# Mutating a helical minibinder against a DUF1330 protein

A phenylalanine in a surface loop gives this site an aromatic landmark, set between a helix with both hydrophobic and basic side chains and a strand bearing a tyrosine. The target is a DUF1330 domain-containing protein from an Opitutaceae bacterium, and the binder is a helical protein of 65 residues. Every structure and outcome described here is computed, not measured.

Target sequence: MITALLPRELSRGGSTVSTWNMASYIILNYSVEDQAAFAAYQKEARDYVLSGVLDFLVYEPKTEVLEGENVGHQTVVFRFESAEKARSFYQSKEYQRVLPMRLRSTSKHFAILVSDRVI

Starting binder: QSKAIEIMAEIFFSTLEYINEYVFENDGDPDDEEYKELMRLAILAYNLLKKLLKEDKEKKKAKKQ

A model of the two together, with the target as the first chain:
Amino acid sequence: MITALLPRELSRGGSTVSTWNMASYIILNYSVEDQAAFAAYQKEARDYVLSGVLDFLVYEPKTEVLEGENVGHQTVVFRFESAEKARSFYQSKEYQRVLPMRLRSTSKHFAILVSDRVI
Amino acid sequence: QSKAIEIMAEIFFSTLEYINEYVFENDGDPDDEEYKELMRLAILAYNLLKKLLKEDKEKKKAKKQ
């Protein structure tokens, strides 16, 4: 019988990591142009935080630009349990109703969806 | 629906609104000490809010705790 030479690495790396971490993130970047209109958007978004739909991983009002052009000053990262939940939030009827409030009060927007990949 | 949850939510969202207004009006240096303290308050309030929301959910599952 051959005893495993690296049992902790094989046990931990193979079984725990590969099936457990499937988190996904929505990354928003924009510049706030109309603060009062943006505050109104945030008031509408409050219930998403209280219900647990949104989990702020990052809230950065003064983004440091390391490279690139037309980057907004505010960056927000929301963490989700899966890409499907992230898409469901963004595409939901309720969020799509308030999204114009964010877009009209901001400029230089982008929104991207990224996922943790188990290696 | 805890009163602590409502208070922490109010602190968090009010602090965020104040931070946004501060940044907008001051074109602030990210090393600004008032900005840093406001961000620390927001982060603390948010982490406490998350903890309270998780505890409230667990209490509802345990039924009357």

The binder starts with its first helix against target A39, Q42, R46, V49 and Y59, and its second against target L50, D55 and P61. Both helices meet the landmark, target F56. Each trial mutates the template, meaning the best design so far. Residues belong to the binder unless marked as the target's.

## Trial 1: F12Y+F13I+E21Q

In the first helix, F12 rests on target F56, F13 lies against target R46 and V49, and E21 grazes target Q35. Together, the mutations are predicted to weaken binding. The complex cannot be placed reliably, so the new contacts are unknown. An added hydroxyl or a lost ring might disturb the hydrophobic packing, but no single mutation can be blamed.

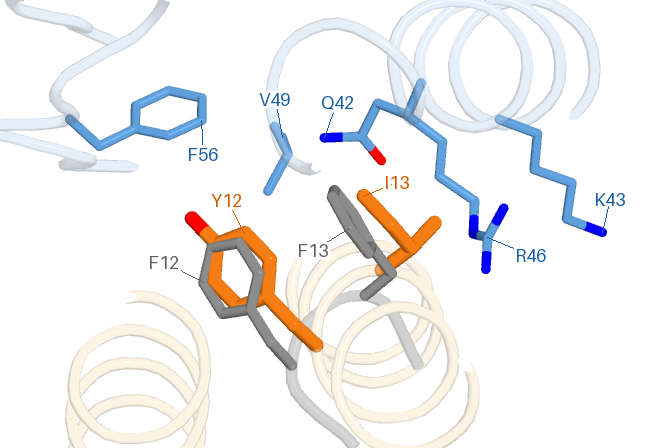
F13I and F12Y near target R46, V49 and F56, with old side chains gray, new ones orange and target residues blue. Each close-up shows one of several predicted models, with close polar atoms joined by dashes; the text counts only contacts that most of the models share.

## Trial 2: E6D+L16Y

E6 only brushes target R46, while L16, midway along the first helix, sits against target Y59. The pair is predicted to weaken binding. D6 makes no lasting contact, and Y16 spreads across target Q42, F56 and Y59. N20 gains a hydrogen bond to target Q74, but Y35 loses its hold on target E60 and K62, suggesting that the larger ring shifts the binder.

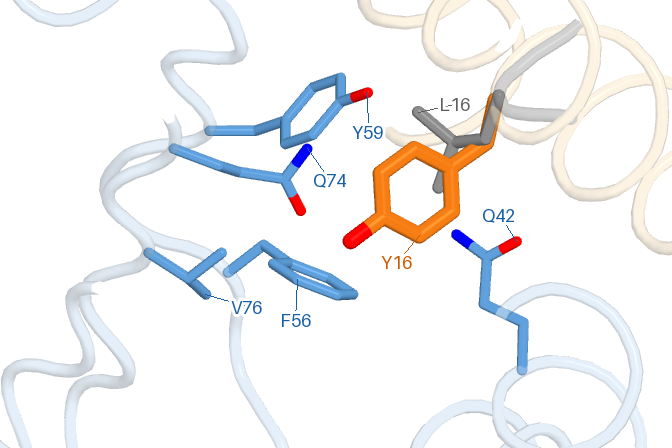
L16Y among target Q42, F56, Y59 and Q74.

## Trial 3: I19M+M39E

I19 in the first helix and M39 in the second both lean on target P61, and M39 also reaches target Y59. Replacing them is predicted to weaken binding. M19 turns to target Y59, E39 leaves the interface, and the hydrogen bond from N20 to target Q42 disappears. A carboxylate is probably a poor partner for these rings, though the methionine may share responsibility.

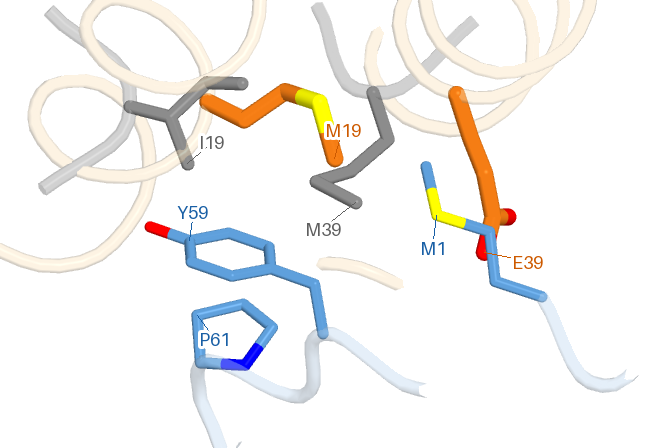
M39E and I19M beside target Y59 and P61.

## Trial 4: E10Q+F13Y+Y35D

E10 forms a salt bridge with target R46, and F13 covers target R46 and V49. In the second helix, Y35 hydrogen-bonds to target E60 and lies on target P61 and K62. This combination is predicted to weaken binding sharply. No dependable pose emerges. Removing a charge pair and putting an acid near target E60 could each be costly, as could the hydroxyl of Y13.

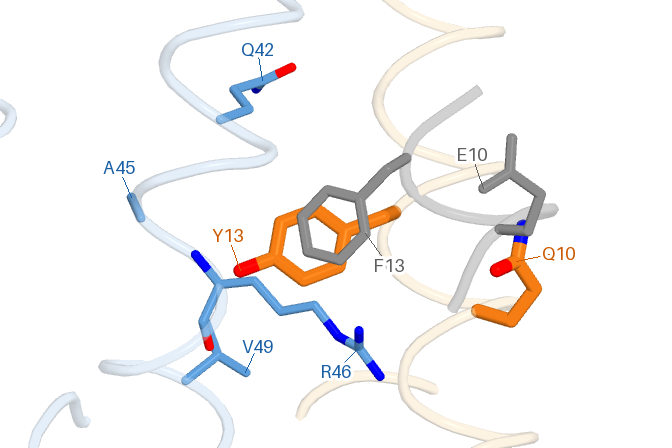
F13Y and E10Q near target Q42, A45, R46 and V49.

## Trial 5: I5V+L16Y

I5, early in the first helix, scarcely reaches target L50, and L16 contacts target Y59. The result is again predicted to weaken binding, and the binder's position is too uncertain to interpret. Y16 has now fared poorly alongside different peripheral mutations, which points toward the tyrosine without isolating it.

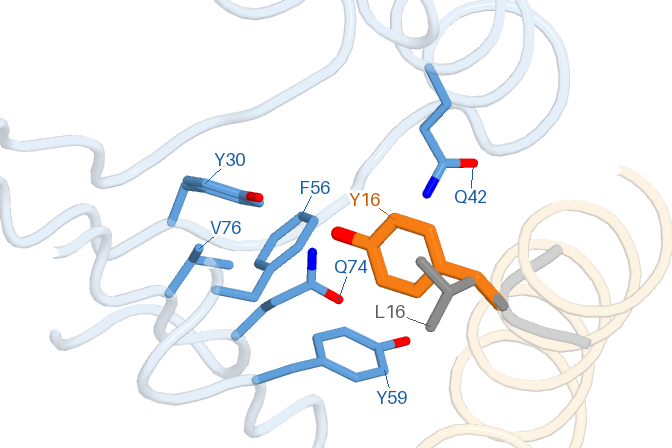
L16Y near target Q42, F56 and Y59.

## Trial 6: L53M

L53 in the second helix meets target L50. Methionine here is predicted to strengthen binding, and this design becomes the template. M53 keeps the same partner, while F13 extends its contacts to target A45 and F56. The flexible, unbranched side chain may let the neighboring helix settle more closely into the hydrophobic patch.

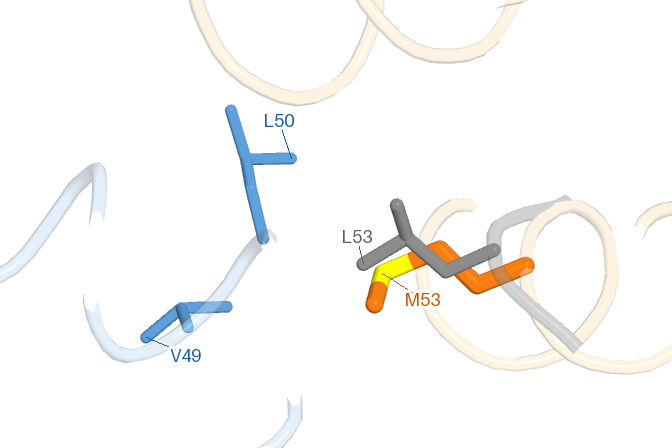
L53M beside target V49 and L50.

## Trial 7: Y46H

Y46, in the second helix, packs against target F56 and hydrogen-bonds both to its backbone and to target D55. Histidine is predicted to weaken binding greatly. H46 still touches both residues and keeps the backbone bond, but the bond to target D55 is gone, and Y35 lets go of target E60 and K62. The shorter ring probably cannot span the polar partners as tyrosine does.

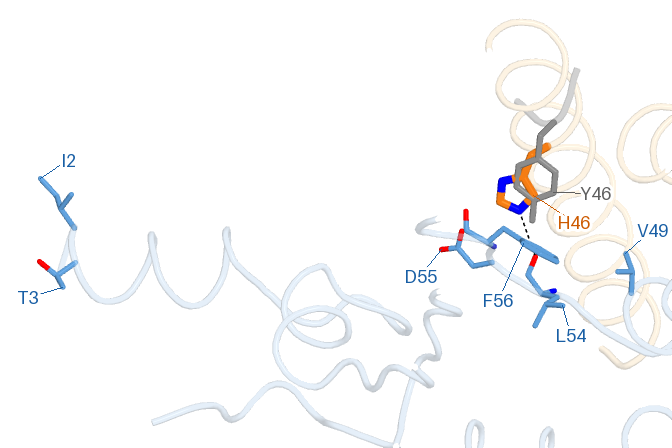
Y46H beside target L54, D55 and F56.

## Trial 8: V23Y+M39V+L49I

V23, late in the first helix, touches target P61 and K62. In the second, M39 contacts target P61 and L49 skims target V49 and L50. These mutations are predicted to weaken binding. Y23 additionally reaches target H73, V39 stays on target P61, and I49 settles against target L50. However, F13 loses target A45 and F56, and N20 loses target Q42, so gains at the edges may come at the center's expense.

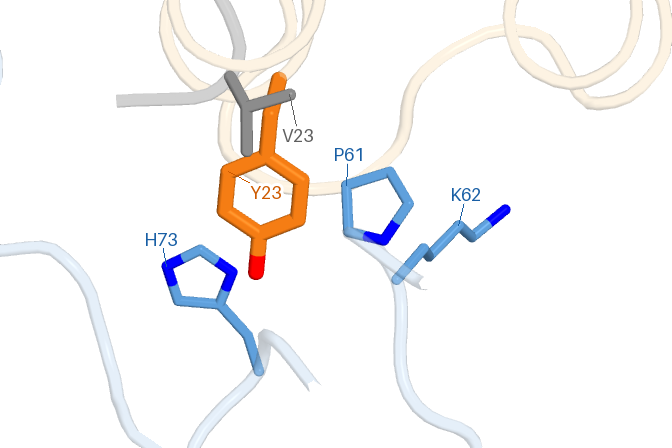
V23Y near target P61, K62 and H73.

## Trial 9: L16W+N20H

L16 now nestles against target Q42 and Y59, and N20, a helical turn away, hydrogen-bonds to that same pair. Changing both is predicted to weaken binding severely. W16 adds target A45 and F56 to its neighbors, while H20 moves toward target V32, Q35 and F38 and bonds to target Q74 instead. F13 loses target A45 and F56, and I19 loses target P61. The larger rings seem to rearrange the interface, although their effects cannot be separated.

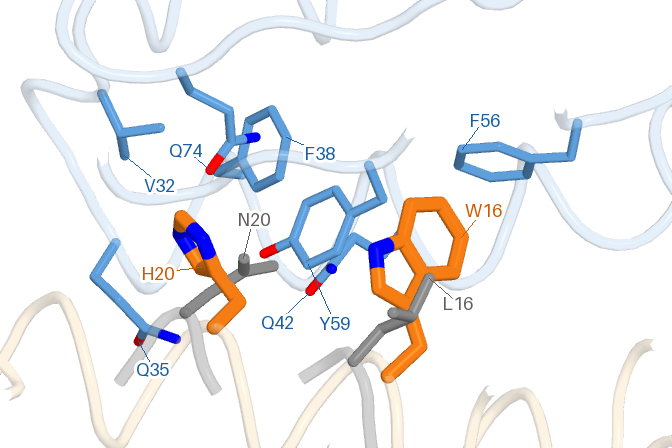
N20H and L16W among target F38, Q42, F56, Y59 and Q74.

## Trial 10: G28P+P30D

G28 and P30 lie in the loop between the helices, each in faint contact with target K62. The new loop is predicted to strengthen binding and is carried forward. The backbone of P28 takes over a hydrogen bond to target K62 from D29, and D27 forms a salt bridge with that lysine. D30 has no stable contact. Proline may stiffen the loop in a useful shape, or the added negative charge may attract the lysine.

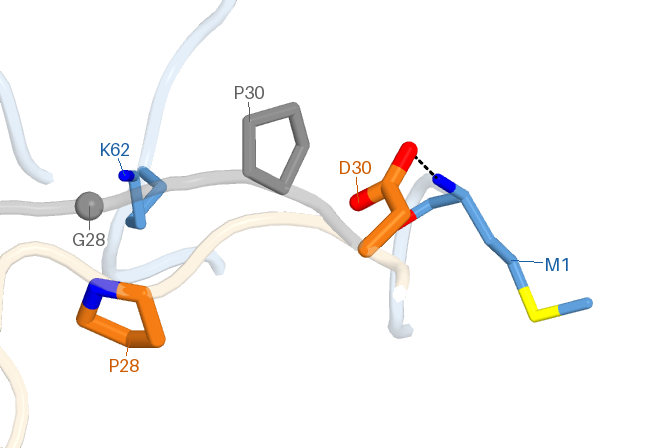
G28P and P30D with target M1 and K62.

## Trial 11: L16I

L16 still lies against target Q42 and Y59. Its isomer isoleucine is predicted to weaken binding. I16 keeps both partners and adds a backbone hydrogen bond to target Y59, so the contacts do not explain the decline. Branching next to the backbone suits helices less well, and the position may be sensitive to shape as well as size.

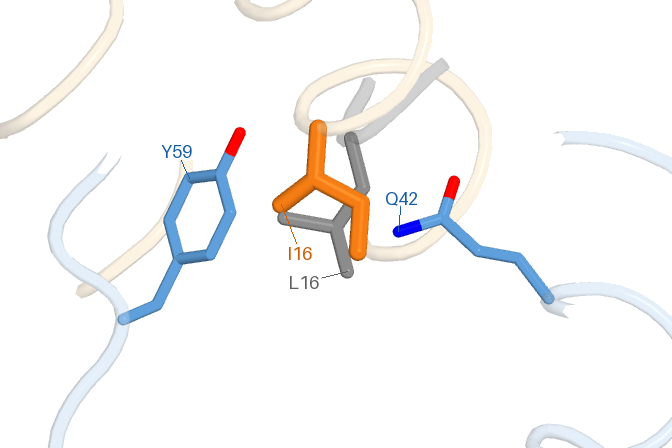
L16I beside target Q42 and Y59.

## Trial 12: N20D

The amide of N20 links target Q42 and Y59 through hydrogen bonds. Converting it to a carboxylate is predicted to weaken binding. D20 bonds to target Y59 and Q74 and makes a backbone bond with target Q35, but both it and L16 lose target Q42. Asparagine can donate and accept hydrogen bonds without carrying a charge, which likely suits these neutral partners. Histidine lost the same link to target Q42.

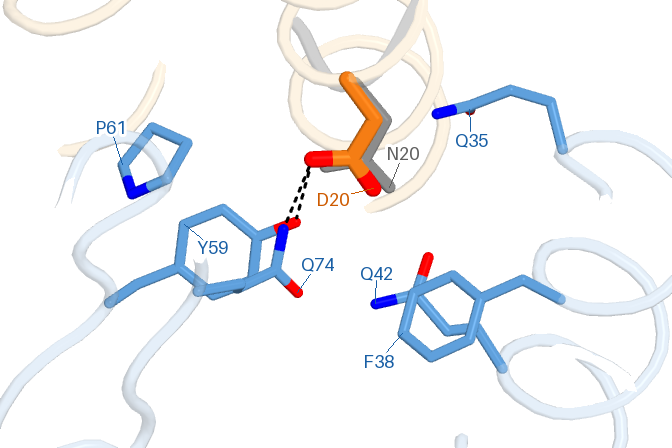
N20D among target Q35, Q42, Y59 and Q74.

## Trial 13: Q1N+E21L+F24A

Q1, at the amino terminus, has no regular partner. Toward the end of the first helix, E21 grazes target Q35 and F24 rests on it. This set is predicted to strengthen binding, and it supplies the next template. L21 and A24 both pack against target Q35, while N1 stays free. Leucine may cover the glutamine's nonpolar stem while alanine relieves crowding, but none of the mutations is tested alone.

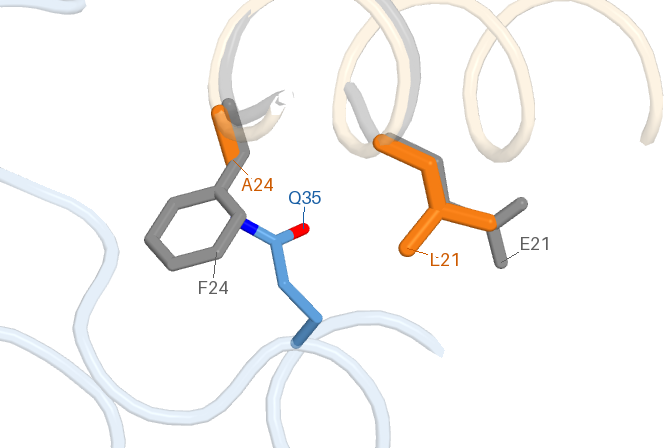
F24A and E21L beside target Q35.

## Trial 14: E17R

E17, in the first helix, touches target A39 and now pairs with target K43. Reversing its charge is predicted to weaken binding. R17 stays on target A39, but the salt bridge is lost, and L16 and N20 both part from target Q42. Repulsion from the lysine plausibly displaces this stretch of helix.

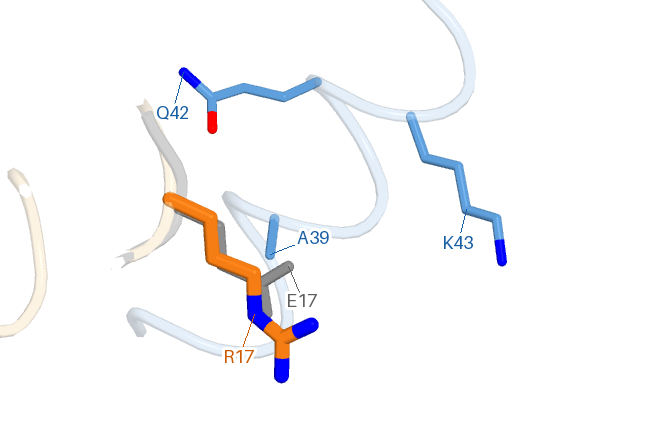
E17R near target A39, Q42 and K43.

## Trial 15: E6L+S14D

Neither E6 nor S14, both in the first helix, makes a persistent contact in the template. Mutating them is predicted to leave binding essentially unchanged, and the template stands. L6 just reaches target L50, and D14 forms a salt bridge with target K43. That bridge may add little because E17 already serves the lysine.

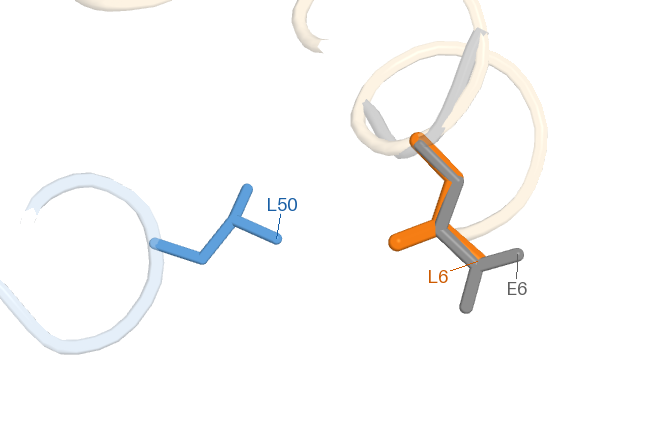
E6L near target L50, with the old binder overlaid on the new pose.

## Trial 16: I43A

I43, in the second helix, has no consistent partner on the target. Trimming it to alanine is predicted to make little difference to binding, and the mutation is not kept. A43 only brushes target L5, which fits a position contributing little to the interface.

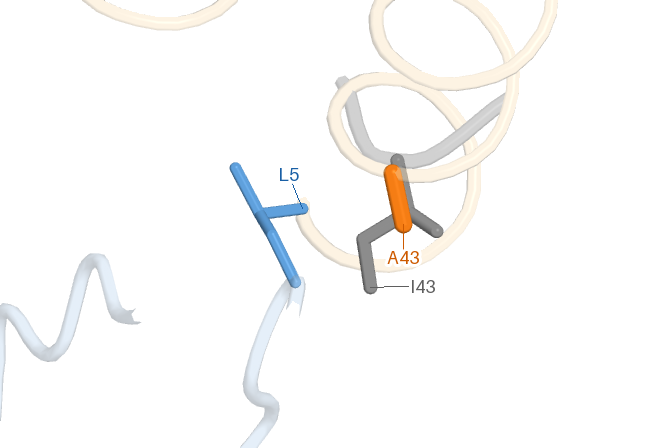
I43A near target L5.

## Trial 17: L16Q+A24Q+Y46I

L16 contacts target Q42 and Y59, A24 rests on target Q35, and Y46 engages target D55 and F56. Replacing them together is predicted to weaken binding markedly. Q16 hydrogen-bonds to target Q42 and stays on target Y59, while Q24 only grazes target V32. I46 still touches target F56 but makes no hydrogen bonds, and F13 loses target A45, V49 and F56. Given the histidine result, losing Y46 probably matters, though the glutamines may contribute.

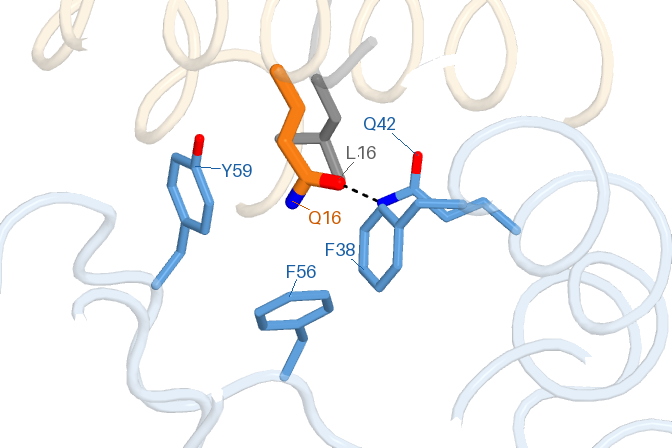
L16Q among target F38, Q42, F56 and Y59.

## The final design

The best design is that of trial 13, carrying Q1N+E21L+F24A+G28P+P30D+L53M. It is predicted to bind far more strongly than the starting binder, and its interface is modelled with confidence.

Final binder: NSKAIEIMAEIFFSTLEYINLYVAENDPDDDDEEYKELMRLAILAYNLLKKLMKEDKEKKKAKKQ

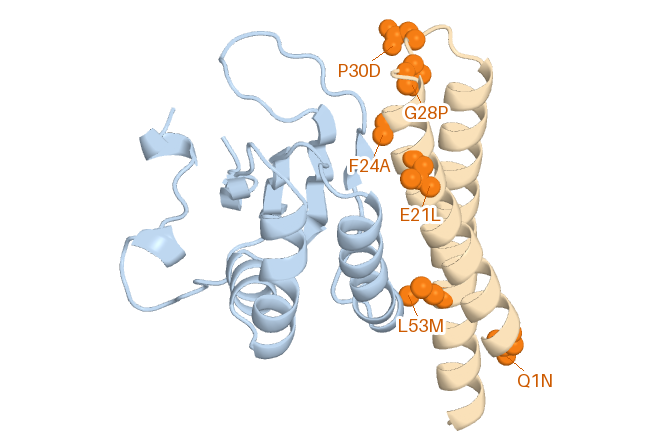
The final complex, with the target pale blue, the binder pale orange and side chains that differ from the start as orange spheres.

## What the target asks of a binder

The predictions favor tyrosine at binder position 46, where it covers target F56 and hydrogen-bonds to its backbone and to target D55. Around target Q42 and Y59, they favor leucine at binder position 16 and the neutral amide of asparagine at 20. An acid at binder position 17 complements target K43. Each of these preferences is supported by a single mutation.

Binder F12, F13 and M53 cover the hydrophobic patch formed by target A45, V49, L50 and F56, with methionine preferred to leucine at 53. Binder I19, Y35 and M39 gather on target P61, and binder K50 pairs with target D55, although these residues are never varied alone. At the edge, the models favor a loop offering an acid and a backbone hydrogen bond to target K62, and leucine with alanine against target Q35.

The predictions argue against isoleucine and probably bulky rings at binder position 16, an acid at 20, a positive charge at 17, and giving up the tyrosine at 46. Added contacts alone are a poor guide, since several designs gain them and are still predicted to bind more weakly, often as binder F13 or N20 slips from its partners.